Designing a minibinder against the FMN reductase RutF

The target is FMN reductase (NADH) RutF from Paraburkholderia, or possibly one domain of it: MEAIQNEACVVDFSKAMRRLASTVCVVATHDDVQPYGMVATAVTSLSATPASLLVCINKDASSHPVIERVGRFSVTLLRKDQRHISDRFGSRYSQAERFASSQWKMSMRWTLPCLENAQATFFCRLARQFEHGTHTVFVGDVLQTVVNDKVDPLLYADGAYRCLDSVQAHLT

The starting design is a 69-residue minibinder: NPERHLTMEQIEAGRDEILQLIAQGQIERAKEASYDLGDRIDEAENLSRASKAEARRIMEGILKALEEQ

Computed backbone of the complex, before any changes:
Amino acid sequence: MEAIQNEACVVDFSKAMRRLASTVCVVATHDDVQPYGMVATAVTSLSATPASLLVCINKDASSHPVIERVGRFSVTLLRKDQRHISDRFGSRYSQAERFASSQWKMSMRWTLPCLENAQATFFCRLARQFEHGTHTVFVGDVLQTVVNDKVDPLLYADGAYRCLDSVQAHLT
Amino acid sequence: NPERHLTMEQIEAGRDEILQLIAQGQIERAKEASYDLGDRIDEAENLSRASKAEARRIMEGILKALEEQ
Repeated sequence: MEAIQNEACVVDFSKAMRRLASTVCVVATHDDVQPYGMVATAVTSLSATPASLLVCINKDASSHPVIERVGRFSVTLLRKDQRHISDRFGSRYSQAERFASSQWKMSMRWTLPCLENAQATFFCRLARQFEHGTHTVFVGDVLQTVVNDKVDPLLYADGAYRCLDSVQAHLT
Repeated sequence: NPERHLTMEQIEAGRDEILQLIAQGQIERAKEASYDLGDRIDEAENLSRASKAEARRIMEGILKALEEQ
């Protein structure tokens, strides 16, 4: 029974993962009727050739089947002053309520949601996917980026929103 | 502002031109025209909510046609 993990290992895994500081992102798509989106931190660059990223999405998320069907999605990196955008994505909100802020726009080039003044936006074509456990890894080829020159992302670590601070150079 | 005014007839004409480029095998030119049309729709200030919904359907149709190439 090599797949069985003890409870102490699982608890330590969750505690350790809370130490991983991540940018708060919104992964979004749009079907024929409405936008779909969710807050995500399991986002990382994959390759520069081609420009690509991946996102890990719970198979139970309402956005999951829409990403698969549409084959395009956006990834929005939030700025520190856009916490209110993230807060609107709680489970009690409908998809329409999640996108109610006037900062949400539509890119008609890609027919995808994007957020005005975000830290960065990636518009992606779904290139491939694979499953592990409760999640699907979606690989996106990046079709376009929009980047804010001011570097001020909203972070999440140890159960709390965080922001960047300077690291002093060590002089020797 | 005339540069931010776009009619549905112009959007439909743009779609027809893009589809013609695709049919002629001019895929890179069709992509460029598609990007321009989408950006013009985004910049337009006169489109009603209903017109934007129809424009979205038009753009989705173009994107699907390009993806089939």

The site on the target combines strand residues H30, R72, M106, S107 and T111 with loop residues D32, M108, R109 and W110. The binder initially meets it with Y35, D39, I41 and D42 from helix 2, and R56, E60, L63 and E67 from helix 3. All structures here are predictions, and the verdicts on binding are computed from them rather than measured. Each round makes substitutions in the template, the best design so far.

Q: Does D39L/R56L/L63Y strengthen or weaken the complex with the target?

A: It weakens it greatly, by prediction. In the template, D39 forms a salt bridge with the target's R109, R56 forms another with D32, and L63 rests against R72, W110 and T111. Leucines cannot make those bridges, and tyrosine needs more room, but the variant has no reliable pose from which to assign blame.

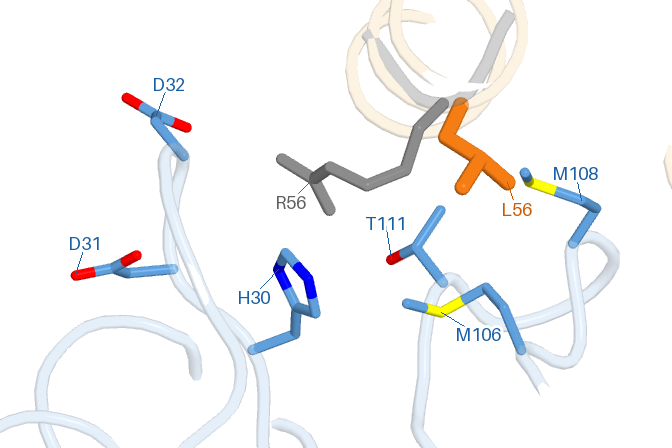
R56L laid onto the template's pose near target H30, D32 and M108, with the old side chain gray, the new one orange and target residues blue. In every panel, a dashed line is a polar contact in that particular model; the text counts only contacts that most of the models share.

Q: What does I18V/A33K/R56L do to binding?

A: It strengthens predicted binding, and all three substitutions enter the template. On helix 3, R56 gives up its bridge to the target's D32 and its hydrogen bond to the D31 backbone. L56 instead lies against H30, D32, M106 and M108. Leucine plausibly suits the two greasy methionines better than a charged group does. Positions 18 and 33 make no lasting target contact, though they may help indirectly.

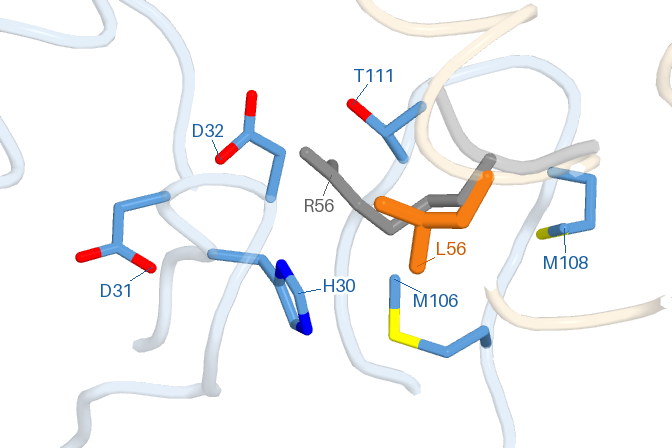
R56L among target H30, D32, M106 and M108.

Q: Quick sanity check on D39E/D42M: gain, loss, or wash?

A: A large predicted loss. Both positions lie on helix 2, where D39 pairs with the target's R109 and D42 hydrogen-bonds to the M108 backbone. Glutamate keeps the charge but changes the reach, while methionine is a poor hydrogen-bond partner. Either could matter, and no dependable pose emerges to settle it.

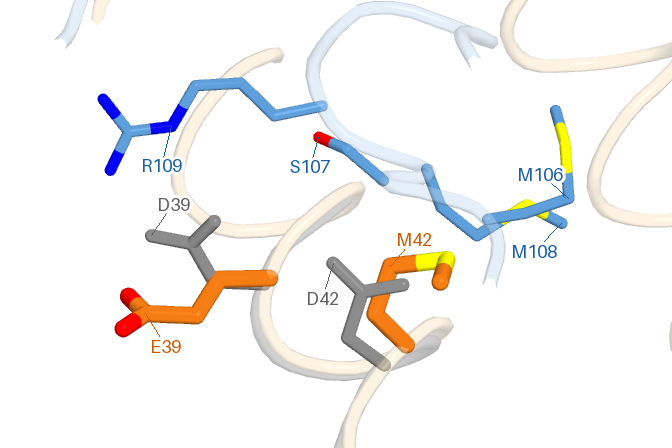
D42M and D39E laid onto the template's pose beside target M108 and R109.

Q: Does L56F/L63E strengthen or weaken the complex?

A: The modelled complex is much weaker, and the binder cannot be placed with confidence. Both leucines provide packing from helix 3. A rigid ring may fit badly by the target's M106 and M108, and glutamate, although it could pair with R72, offers less nonpolar surface to W110.

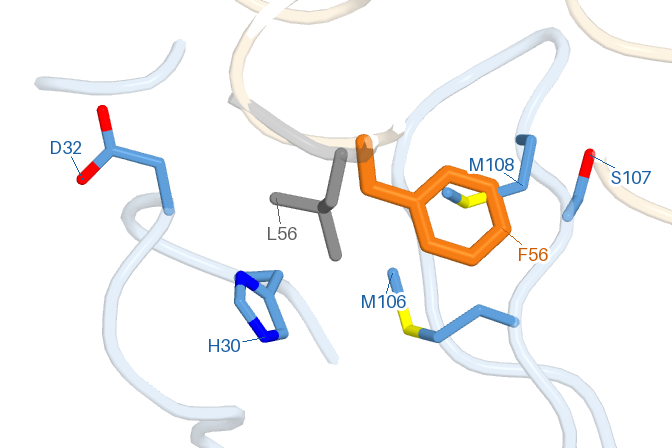
L56F laid onto the template's pose near target H30, M106 and M108.

Q: What does Y35L/R57T do to binding?

A: It sharply weakens predicted binding. L35 still touches the target's R109 and W110, as Y35 does, and T57 loses only a glancing contact with D32. Elsewhere, the binder's E60 trades its R72 bridge and T111 hydrogen bond for a hydrogen bond to H30, and L56 shifts from D32 toward T111. An aromatic ring stacks well against arginine and tryptophan, so losing it may unsettle the whole pose.

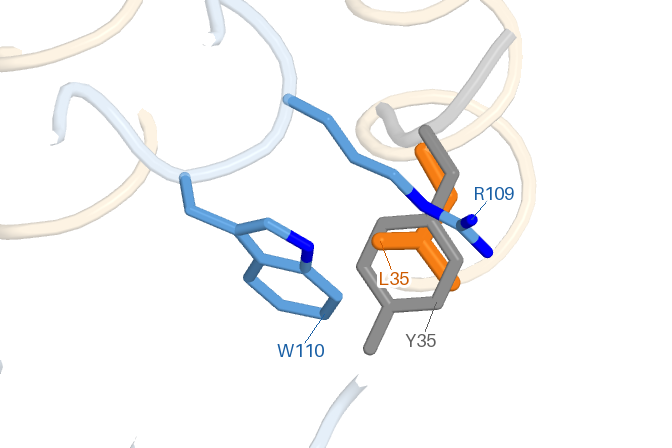
Y35L beside target R109 and W110.

Q: Is L56W/E60Q a gain, a loss, or a wash?

A: A loss, in the prediction. W56 still meets the target's H30, M106 and M108, but exchanges D32 for T111. Neutral Q60 loses the R72 bridge and the T111 hydrogen bond, bonding to the D31 backbone instead. The bulky ring, the lost bonds, or both could be responsible.

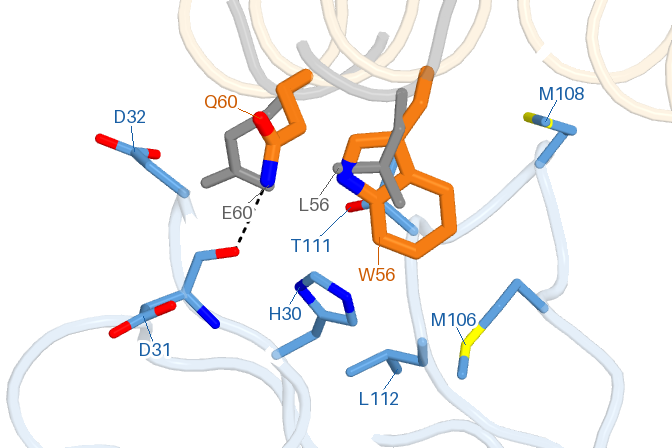
L56W and E60Q near target H30, D31, M108 and T111.

Q: Does K52L/E60S strengthen or weaken the complex?

A: It is predicted to strengthen it, so both substitutions join the template. Position 52 only grazes the target's M108 before and after. S60 surrenders the glutamate's bonds to R72 and T111 and hydrogen-bonds to D32, while the binder's L56 gains contact with T111 and M59 with M108. A small hydroxyl may let helix 3 settle closer without placing one acid beside another, though its effect is not separated from that of L52.

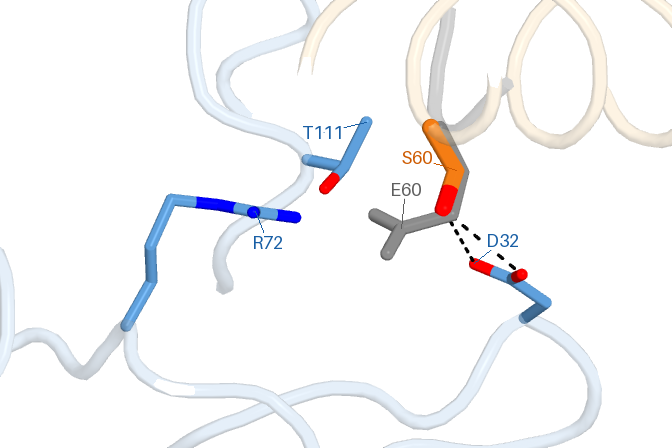
E60S among target D32, R72 and T111.

Q: What does D39L/L56K/L63R do to binding?

A: Predicted binding falls steeply, and no trustworthy pose remains. The variant removes the acid facing the target's R109, brings a charge to the patch around M106 and M108, and sets an arginine beside R72. Each is a plausible liability.

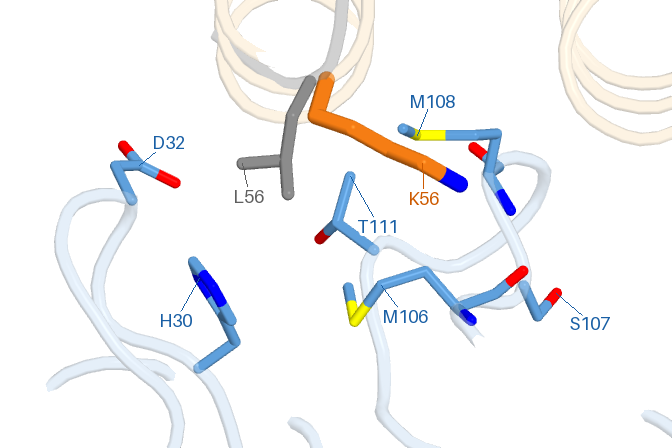
L56K laid onto the template's pose near target H30, D32, M106 and M108.

Q: A quick check on D39N/D42T/L63A: gain, loss, or wash?

A: A heavy computed loss. N39 touches the target's R109 but has no charge for a salt bridge. T42 keeps the hydrogen bond to the M108 backbone while losing the packing around it, and A63 no longer reaches R72, W110 or T111. The binder's E67 also loses its R72 bridge and L56 leaves D32, suggesting that both helices have loosened.

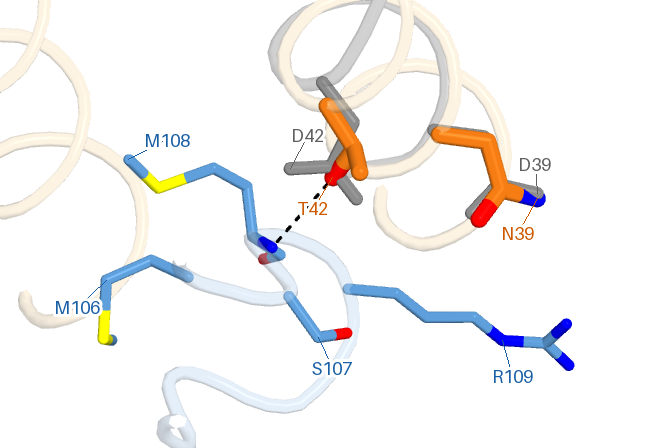
D42T and D39N beside target S107, M108 and R109.

Q: Does Y35R/D42E/E67P strengthen or weaken the complex?

A: It weakens the modelled complex. R35 loses the target's W110 and brings a positive charge close to R109, whose bridge with the binder's D39 disappears. E42 retains the M108 backbone bond but leaves S107. P67 drops the R72 bridge, and proline may also disturb the end of helix 3.

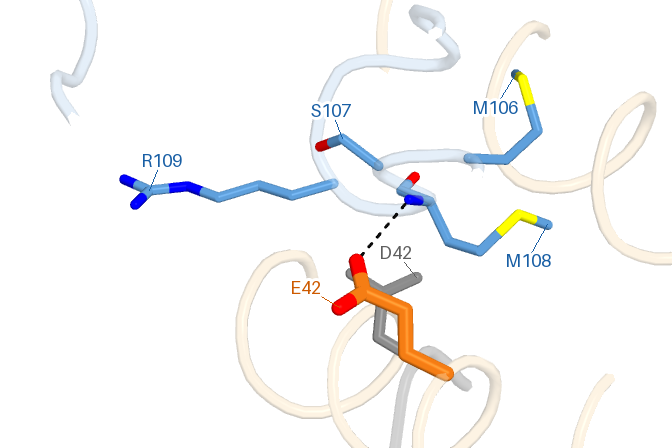
D42E beside target S107, M108 and R109.

Q: What does D42S/E67D do to binding?

A: Nothing notable; predicted binding holds steady and the template stays as it is. S42 hydrogen-bonds to the target backbone at M106 as well as M108, and D67 pairs with R125 instead of R72. The binder's M59 slips off M108. Both positions appear to have some latitude when a polar partner is available, although a gain at one could mask a loss at the other.

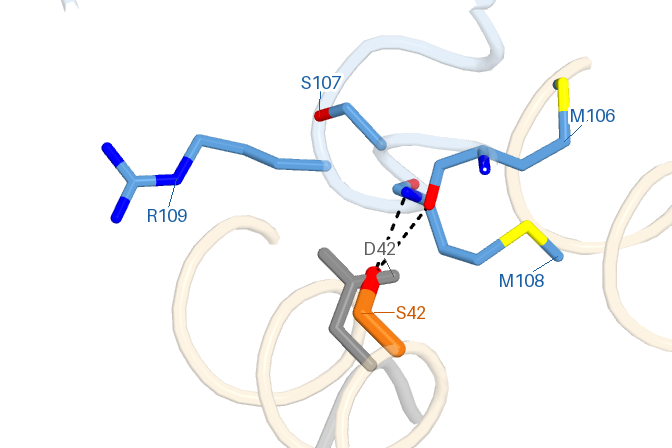
D42S beside target M106, S107 and M108.

Q: And L52I/L63F: gain, loss, or wash?

A: A large loss, as computed. I52 merely brushes the target's M108, just as L52 does. F63 keeps R72, W110 and T111 and adds R109, while the binder's L56 loses D32. These contacts do not readily explain so large a drop. Perhaps the ring props helix 3 out of position, since touching more residues need not mean fitting better.

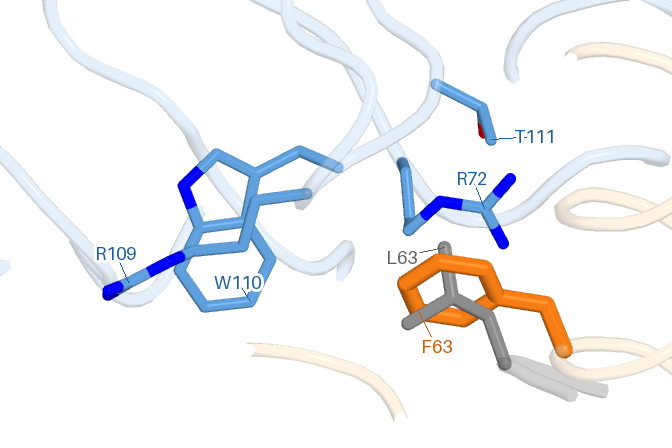
L63F among target R72, R109, W110 and T111.

Q: Does L56M/R57Y strengthen or weaken the complex?

A: It weakens it, by prediction. M56 keeps the target's H30, M106, M108 and T111 but loses D32, and Y57 gives up the arginine's faint contact with that same residue. Methionine is nonpolar too, so leucine's branched shape may matter, or R57 may offer D32 a useful nearby positive charge.

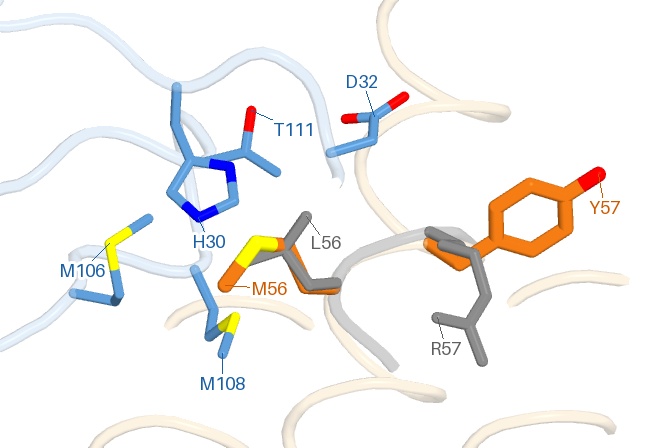
L56M and R57Y near target H30, D32, M106 and M108.

Q: What does D42E/S60D/L63Y do to binding?

A: It weakens predicted binding severely. E42 preserves the aspartate's contacts with the target's S107 and M108. D60 gains a bridge to R72, but puts negative charge beside D32, where serine offers a hydrogen bond. Y63 touches only R72, abandoning W110 and T111, while the binder's E67 loses R72 and L56 loses D32. The trouble seems to lie along helix 3.

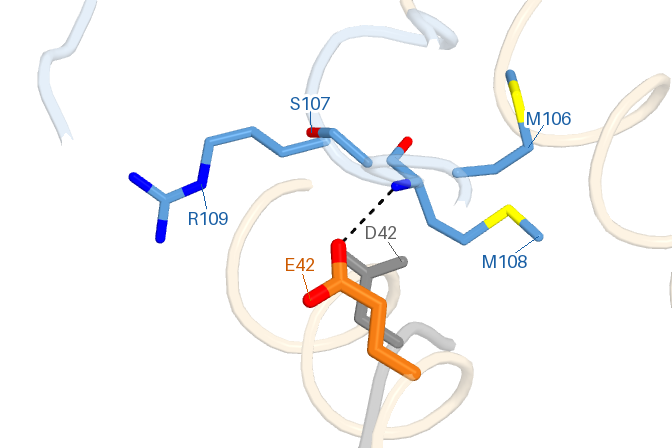
D42E next to target S107 and M108.

Q: Quick sanity check on G38A/S60L/K64R: gain, loss, or wash?

A: A large predicted loss. A38 presses on the target's M108 and R109, which glycine hardly reaches. L60 rests on D32 and T111 without serine's hydrogen bond, and R64 makes a new bridge to D32. Meanwhile the binder's D42 leaves S107, and L56 leaves H30 and D32. The added bulk may be wedging the surfaces apart.

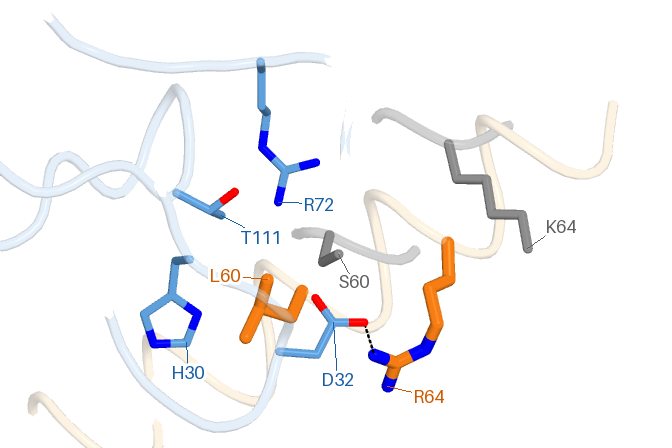
S60L and K64R near target H30, D32, R72 and T111.

The best design overall comes from round 7 and carries I18V/A33K/K52L/R56L/E60S. Its modelled interface is confident, and its predicted binding is far better than the start's: NPERHLTMEQIEAGRDEVLQLIAQGQIERAKEKSYDLGDRIDEAENLSRASLAEALRIMSGILKALEEQ

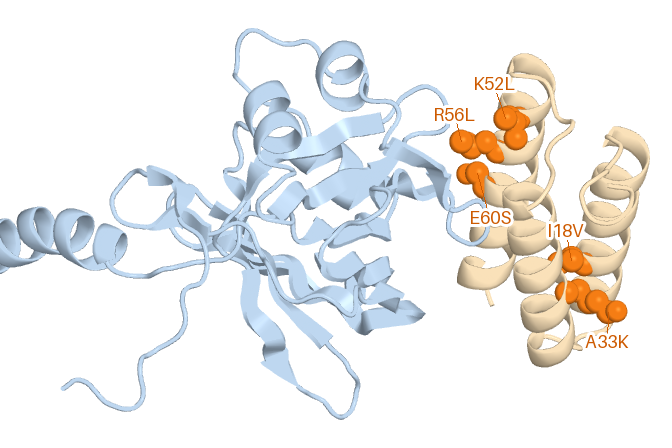
The whole final complex, with the target pale blue, the binder pale orange and side chains that differ from the start as orange spheres.

What does this target want from a binder? Because substitutions always come in groups, each preference is an inference. On helix 2, the predictions favor aromatic Y35 against the target's R109 and W110, aspartate at 39 to pair with R109, and I41 against M108. They favor a short polar residue at 42, aspartate or perhaps serine, to bond with the M108 backbone.

On helix 3, they favor leucine at 56 against the target's H30, M106 and M108, with the binder's M59 alongside, and a small hydroxyl at 60 for D32. Position 63 does best as leucine against R72, W110 and T111, since every variant replacing it fares far worse, as does every variant replacing D39. An acid at 67 can find either R72 or R125.

The predictions discourage rings or charges at 56 and 63, extra bulk at 38 and 60, and like charges beside the target's R109 or D32. They favor a close, well-shaped fit over simply adding salt bridges.